# Shaping a minibinder to a helix-and-strand site

A proline lay at the heart of this site, where an arginine-rich helix gave way to a strand containing two consecutive glycines. The target was an antibiotic biosynthesis monooxygenase family protein from Actinomycetes, and the binder was a two-helix protein of 69 residues.

Target sequence: MSGPRAGEPVRVVLRMEIVPGREREFEELWLEIARTIGRSPANRGQVLARAGAMAGASVYYVYTDWTDEASFRAFETSPDHGENRRRLGPLRVGGEMTVTAVVHRLRGPA

Starting binder: MSEEEIRERRYNRVMRAIYRAIYIVNLAIEFLKRSGSGSEERIRFLERILDLLYEIEEKVIKKRWREAQ

Backbone model:
């Protein structure tokens, strides 16, 4: 069985393993890239979270929200995002991606 | 383990290997650039390898979408 169904909002969870000692460079580059992605009407938000260190890597989690899976697919396979991956290549030693369907979303108090 | 979980694990394993290869080739290019003159041909060759790695990355990503269902 595949992941999200047509029309379901998705949350993409990306674990990024970053070269130790280049964390500031990565965080700055990620923010630059994220600002351009955030201009897309299909993007519903982004979070970069620092999870700490492991042997050989500083671990981050990136959460990106999208109106649906097709919109994320179009973004992920776009030439502009291909260039984003090239910019990240020198900084990333590993990673893992999970695409999830958003079943419930509750907002915290204002 | 479900069929989707097996496919996702295989995808992530392949992508992890590709990320590592891309990082190593980028590192080699940086070392050669710091070596100074005499490295230009080797740098260009490594840059072509890097282009192929990014092409493979794109193909694996696109294949994942074709297999999702």
């Amino acid at each position: 069985m595949s992941g999200p169904r047509a029309g379901e909002p998705v949350r993409v969870v990306l674990r990024m393993e970053i070269v130790p000692g280049r964390e500031r460079e990565f965080e700055e580059l990620w923010l630059e890239i994220a600002r351009t992605i955030g201009r897309s009407p299909a993007n519903r938000g982004q979070v970069l979270a620092r999870a700490g260190a492991m042997a050989g890597a500083s671990v981050y989690y990136v959460y990106t929200d999208w109106t649906d899976e097709a919109s994320f697919r179009a973004f992920e396979t776009s030439p502009d995002h291909g260039e984003n991956r090239r910019r990240l290549g020198p900084l990333r030693v590993g990673g893992e991606m999970t695409v999830t369907a958003v079943v419930h979303r509750l907002r915290g108090p204002a | 383990m479900s069929e989707e979980e097996i496919r996702e694990r295989r995808y992530n394993r392949v992508m992890r290997a590709i990320y590592r290869a891309i990082y190593i080739v980028n590192l080699a290019i940086e070392f050669l650039k710091r070596s100074g003159s005499g490295s230009e041909e080797r740098i260009r060759f490594l840059e072509r390898i890097l282009d192929l790695l990014y092409e493979i990355e794109e193909k694996v990503i696109k294949k994942r979408w074709r297999e999702a269902q």

All structures and outcomes here were computed, and none was checked by experiment.

The binder's first helix ran past that proline, the target's P90, and along the strand from V93 to M97. Its second helix faced the target's helical residues, including R73, E76, R85 and R86. Each round made two edits to the template, meaning the best binder so far, and compared the result with it.

## Round 1: R16K and D51L

R16K with D51L was predicted to be deleterious. In the first helix, R16 had formed a salt bridge with the target's E17 while lying near the like-charged R15; lysine paired with the target's E96 instead. In the second, leucine gave up D51's salt bridge to the target's R86 and found no steady partner. Neither edit could be blamed separately, and the starting design remained the template.

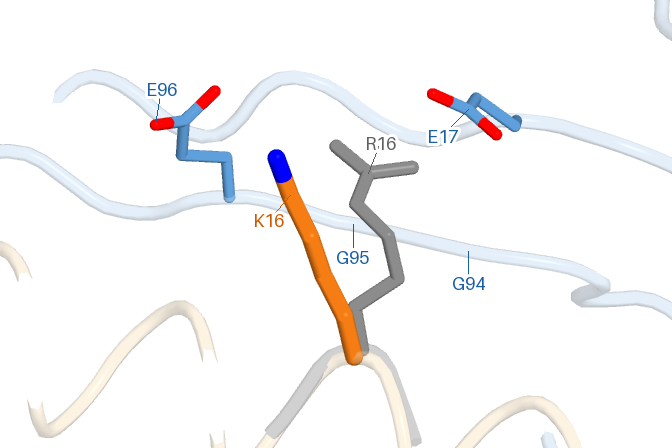
R16K beside the target's E17, G94, G95 and E96, with the old side chain gray, the new one orange and target residues blue. Only one of the repeated predictions is pictured each time, with dashes for its possible hydrogen bonds; the text counts only contacts that most of the models share.

## Round 2: R16Y and Y54Q

The combination of R16Y and Y54Q was predicted to be deleterious and was discarded. Tyrosine at position 16 replaced the salt bridge to the target's E17 with a hydrogen bond, and rested against E17 and G94. Binder Y54 had lain against the target's R86 and hydrogen-bonded to its backbone. Glutamine still touched and bonded to that arginine, but may have been a poor substitute for a broad, rigid ring.

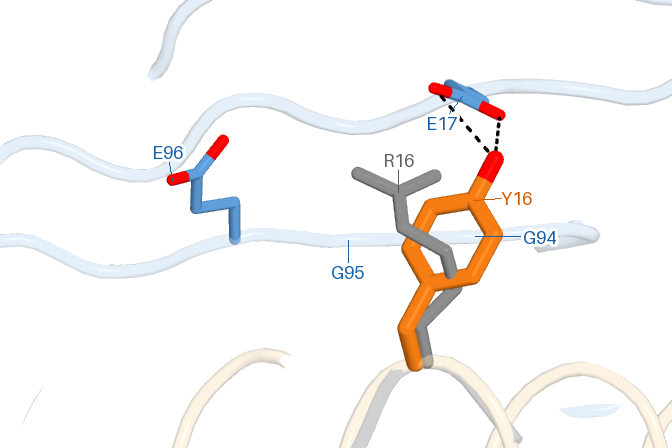
R16Y with the target's E17, G94, G95 and E96.

## Round 3: Y19S and I22T

Y19S and I22T together were predicted to be strongly deleterious. In the first helix, Y19 had covered the target's R92, G94 and G95, while I22 sat against G89. Both smaller, polar replacements only grazed the target. Glycine leaves the backbone exposed, so this surface probably needed binder side chains large enough to reach it. The template stood.

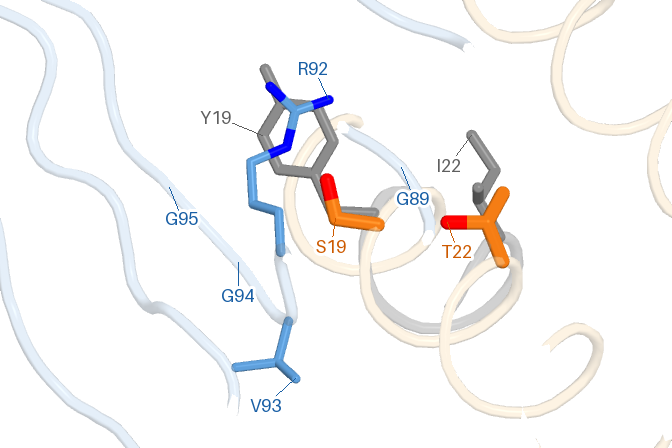
Y19S and I22T with the target's G89 and R92 to G95.

## Round 4: E8K and R16Q

A strongly deleterious effect was predicted for E8K with R16Q, and both were dropped. Binder E8 had only brushed the target's M97, T98 and V99, while R16 had paired with E17. The variant could not be placed on the target with confidence, so there were no reliable new contacts to explain the result.

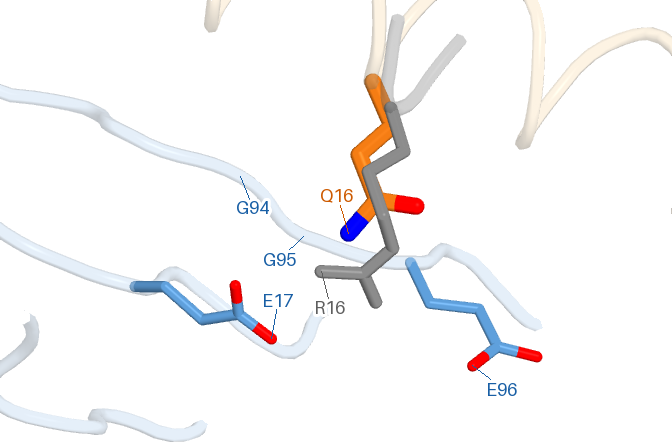
R16Q with the target's E17, G94, G95 and E96.

## Round 5: Y19I and N26H

Y19I with N26H was predicted to be beneficial, and this variant became the template. Isoleucine retained the tyrosine's contact with the target's R92 and G94, though not G95. Farther along the first helix, N26 had touched the target's P90, and histidine reached both P90 and G89. A compact hydrophobic group on the strand and a ring against the proline plausibly fitted well, although their contributions were not separated. Binder R16 also no longer crowded the target's R15, while E57 lost its salt bridge to R92.

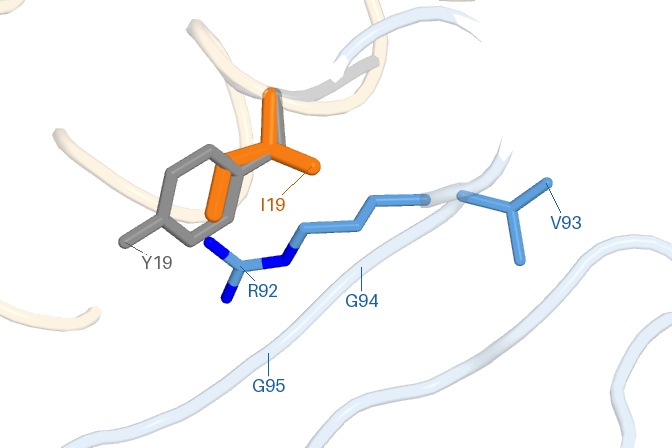
Y19I with the target's R92, V93, G94 and G95.

## Round 6: I61S and Q69E

The edits I61S and Q69E were predicted to be strongly deleterious. In the second helix, I61 had nestled against the target's E76 and R85; serine offered only a hydrogen bond to E76. At the binder's tip, glutamate turned a faint contact with the target's R73 into a salt bridge. These new polar interactions apparently did not repay the lost packing, and the template was kept.

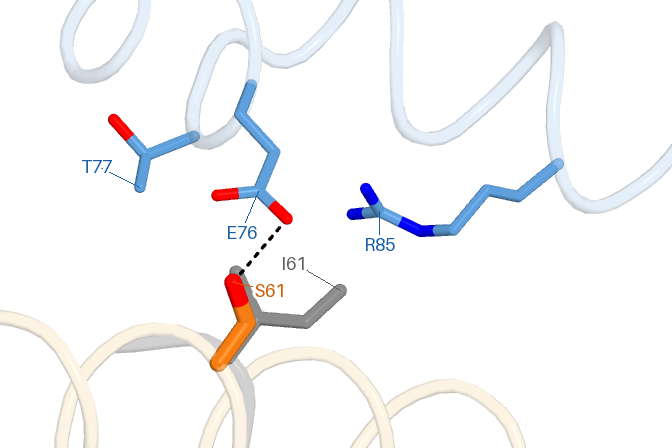
I61S with the target's E76, T77 and R85.

## Round 7: N12G and E57A

Combining N12G with E57A was predicted to be strongly deleterious, so neither was retained. Binder N12 had leaned on the target's E96 and hydrogen-bonded to the backbone of M97, while E57 had paired with R85. No dependable binding arrangement emerged for the variant. Removing a polar anchor from each helix was a possible cause, as was glycine's tendency to loosen a helix.

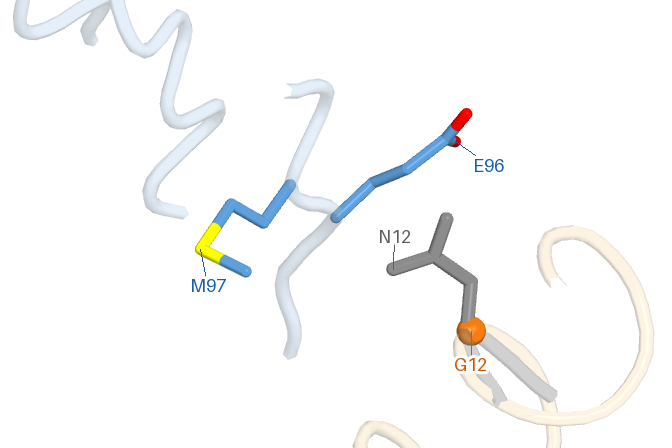
N12G, laid onto the template's pose, with the target's E96 and M97.

## Round 8: E4V and W65A

E4V and W65A were jointly predicted to be beneficial, giving a new template. Binder E4 had touched the target's S2 and hydrogen-bonded to the backbone of G3, whereas valine scarcely reached S2. Near the end of the second helix, W65 had contacted the target's E69, F72, R73 and E76; alanine kept only R73.

Those losses alone did not explain the gain, but removing the bulky ring may have let the helix settle differently. Binder E58 took over from E57 in pairing with the target's R85, and R64 gained a hydrogen bond to the backbone of M97, despite approaching the like-charged R73.

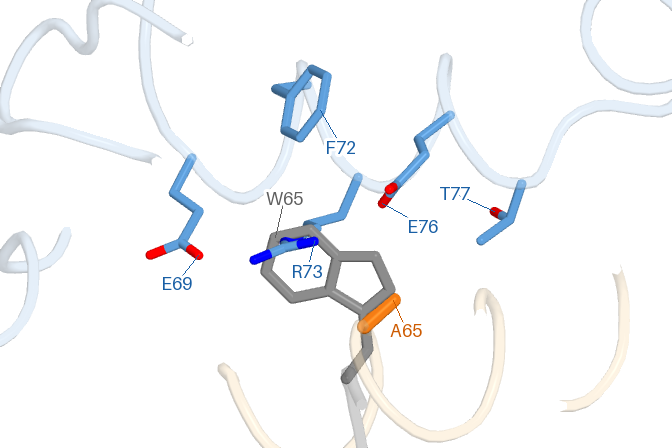
W65A with the target's E69, F72, R73, E76 and T77.

## Round 9: Y23L and D51W

For Y23L with D51W, the predicted effect was deleterious. Leucine preserved the contacts of Y23, in the first helix, with the target's V19 and V93 and added P90. Tryptophan, however, lost D51's salt bridge to the target's R86 and made no lasting contact. The bonds from binder E58 to R85 and from R64 to M97 also disappeared, suggesting a wider disturbance. The template was unchanged.

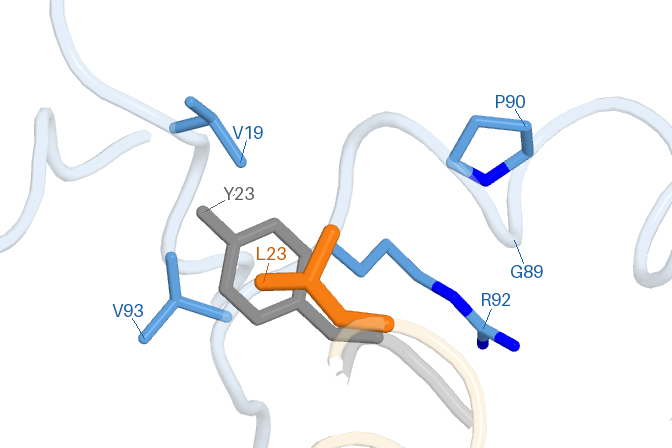
Y23L with the target's V19, G89, P90, R92 and V93.

## Round 10: R16P and I19A

R16P with I19A was predicted to be strongly deleterious and was set aside. Binder R16, by now paired with the target's E96, gave way to a proline that only skimmed the strand. Alanine likewise hardly reached the target's R92 and G94, which I19 had covered. Besides thinning the interface, the pair may have distorted the first helix, since proline lacks the amide hydrogen needed for helical bonding.

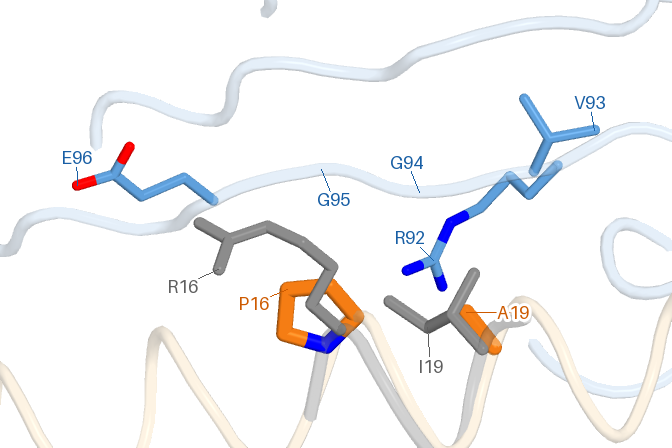
R16P and I19A with the target's R92 to E96.

## Round 11: D51F and E58R

The pair D51F and E58R was predicted to be neutral, leaving the template in place. Phenylalanine lost the salt bridge to the target's R86 without a steady replacement. Arginine at position 58 abandoned the target's R85 and lay near the like-charged R86. Binder E57 resumed pairing with R85, which may have cushioned the change. D51's salt bridge thus appeared dispensable, at least in this setting.

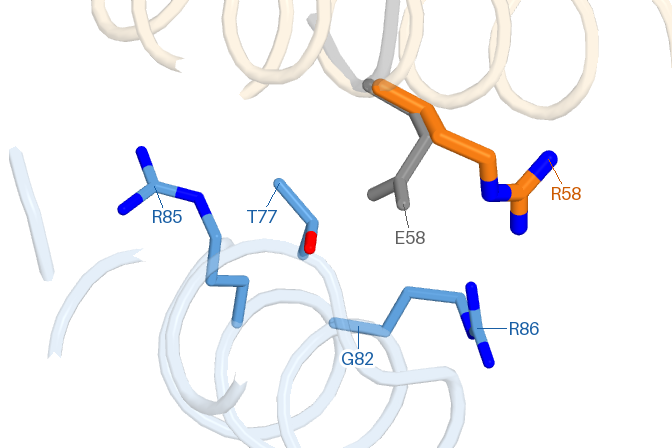
E58R with the target's T77, G82, R85 and R86.

## Round 12: Y23L and A65E

Y23L, this time with A65E, was predicted to be strongly deleterious. Leucine again added the target's P90 to the contacts with V19 and V93. Glutamate lay against the target's R73, as alanine had, without forming a salt bridge. The contacts offered little explanation for so large a decline, and neither edit was kept.

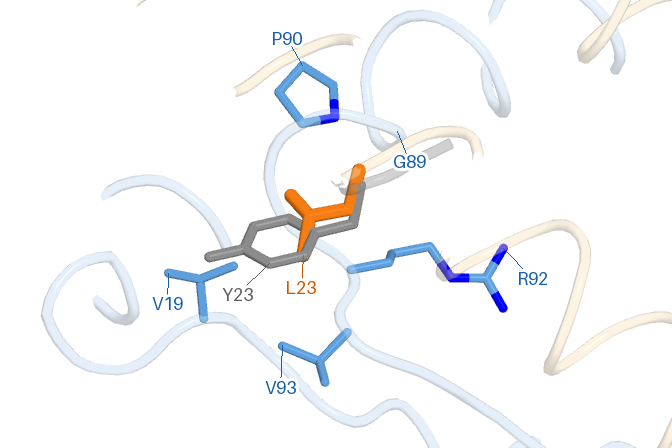
Y23L with the target's V19, G89, P90, R92 and V93.

## Round 13: E57R and I61K

E57R with I61K was predicted to be strongly deleterious, and the template stayed. Binder E57 had been at the fringe of the target's R85, while I61 sat against both R85 and E76. The variant's position on the target was uncertain. Repulsion between the new positive charges and that arginine-rich helix was a plausible cause, alongside the loss of isoleucine's packing.

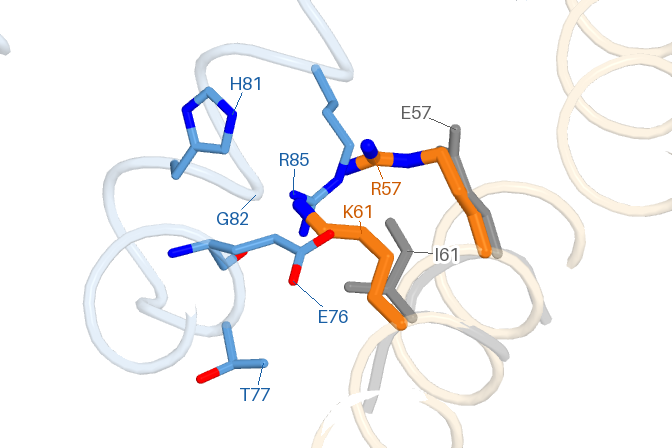
E57R and I61K, laid onto the template's pose, with the target's E76, T77, H81, G82 and R85.

## Round 14: I19N and I22T

A deleterious effect was predicted for I19N with I22T, which were not carried forward. Asparagine only brushed the strand where I19 had covered the target's R92 and G94, and threonine lost steady contact with G89. Binder Y54 also lost its hydrogen bond to the target's R86, although E57 gained a salt bridge with R92. As in round 3, small polar groups seemed ill suited to these positions.

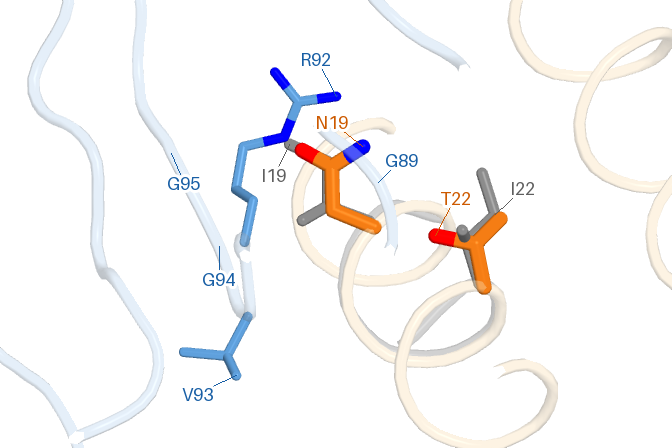
I19N and I22T with the target's G89 and R92 to G95.

## Round 15: H26L and Y54T

Together, H26L and Y54T were predicted to be strongly deleterious. Leucine maintained histidine's contact with the target's P90, but threonine lost both the packing and the backbone hydrogen bond that Y54 had made with R86. Binder I22 also left the target's G89, and D51 parted from R86. Shortening the tyrosine was the likelier cause, though this was not isolated. The template held.

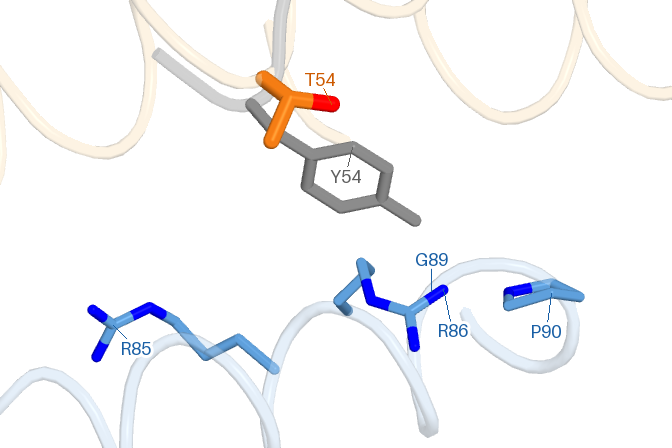
Y54T with the target's R85, R86, G89 and P90.

## Round 16: R16E and E58Q

R16E with E58Q was predicted to be neutral and was not adopted. The charge reversal broke the salt bridge with the target's E96 and put glutamate near the like-charged E17. Glutamine exchanged E58's pairing with the target's R85 for a hydrogen bond to the backbone of T77, and binder E57 again took up R85. The neighboring glutamates seemed able to share that role, and position 16 did not appear to require a positive charge.

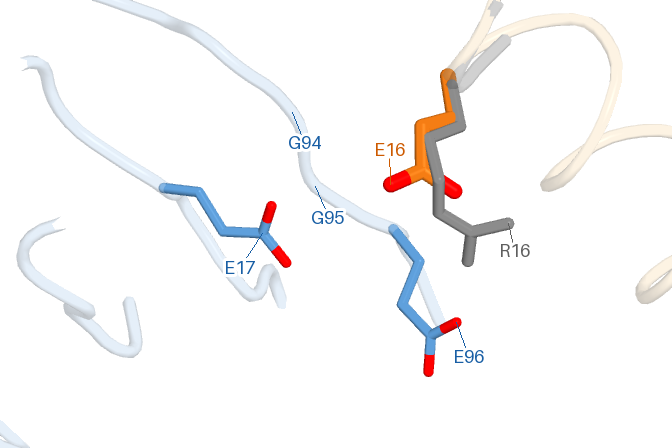
R16E with the target's E17, G94, G95 and E96.

## Round 17: Y23R and R64Y

The predicted effect of Y23R and R64Y was neutral, so the template remained. Arginine still lay against the target's V19 and V93, presumably through its long aliphatic stem. Tyrosine at position 64 lost the hydrogen bond to the target's M97 but replaced repulsion from R73 with packing. New strand contacts from binder E8 and Y11 may have offset the loss of I22's contact with the target's G89 and Y54's hydrogen bond to R86.

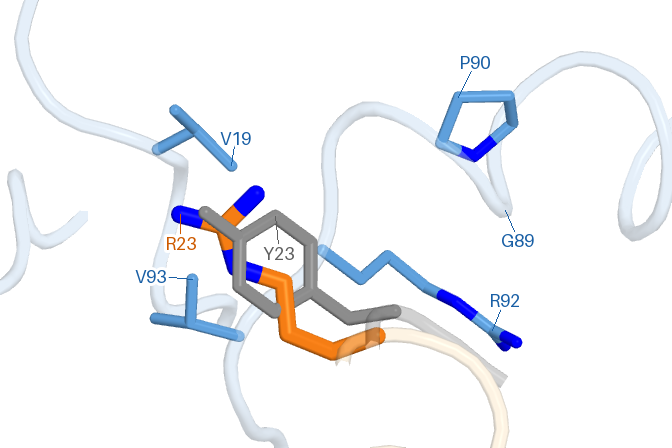
Y23R with the target's V19, G89, P90, R92 and V93.

## Round 18: Y23E and Q69V

Y23E with Q69V was predicted to be strongly deleterious and was discarded. Glutamate kept the target's V93 but lost V19, while valine at the binder's tip, where glutamine had hardly touched, settled against the target's A70 and R73. Despite some gains elsewhere, binder I22 left G89, and Y54 and R64 lost their hydrogen bonds to the target's backbone. A shorter, charged group probably covered the two valines poorly.

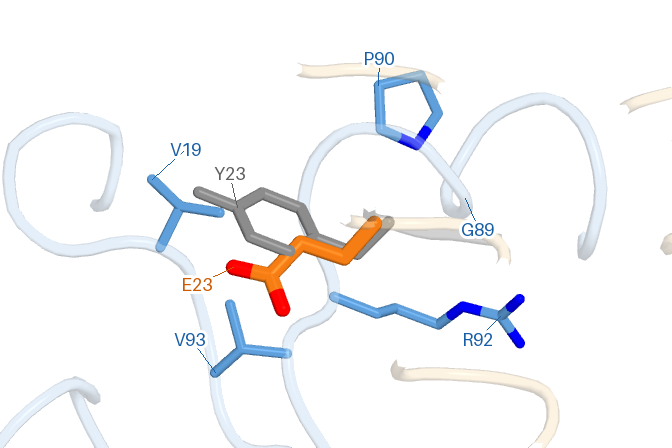
Y23E with the target's V19, G89, P90, R92 and V93.

## What the predictions favored

The best design was the template from round 8, carrying E4V, Y19I, N26H and W65A. Its interface was modelled with confidence and was predicted to be far better than the starting one.

Final binder: MSEVEIRERRYNRVMRAIIRAIYIVHLAIEFLKRSGSGSEERIRFLERILDLLYEIEEKVIKKRAREAQ

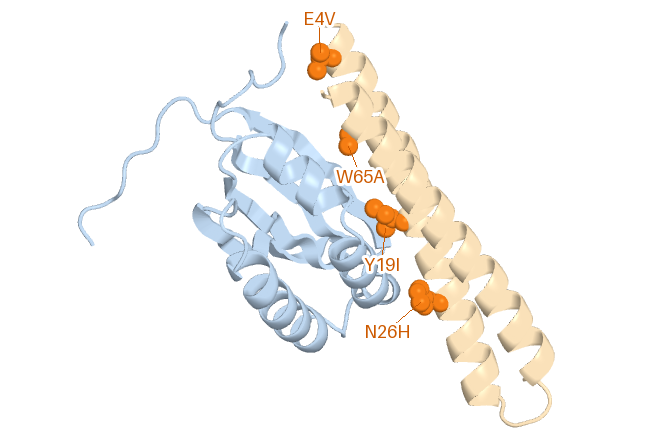
The final complex, with the target pale blue, the binder pale orange and side chains that differ from the start as orange spheres.

Because edits came in pairs, each positional preference remained an inference. On the first helix, the predictions favored isoleucines at 19 and 22 over the target's exposed glycines, histidine at 26 against P90, and a long side chain, tyrosine or arginine, at 23 across V19 and V93. Binder N12 supplied a hydrogen bond to the target's strand.

On the second helix, they favored tyrosine at 54 against the target's R86, hydrophobic isoleucine at 61 between E76 and R85, a glutamate at 57 or 58 to meet R85, and a small alanine at 65. The salt bridges from binder positions 16 and 51 appeared more negotiable.

The changes to avoid were small or polar replacements at 19, 22 and 61, loss of the ring at 54, glycine or proline within the first helix, and added positive charge at 57 and 61 together. Overall, the predictions favored close packing over this target's glycines and arginine stems, with polar bonds in support.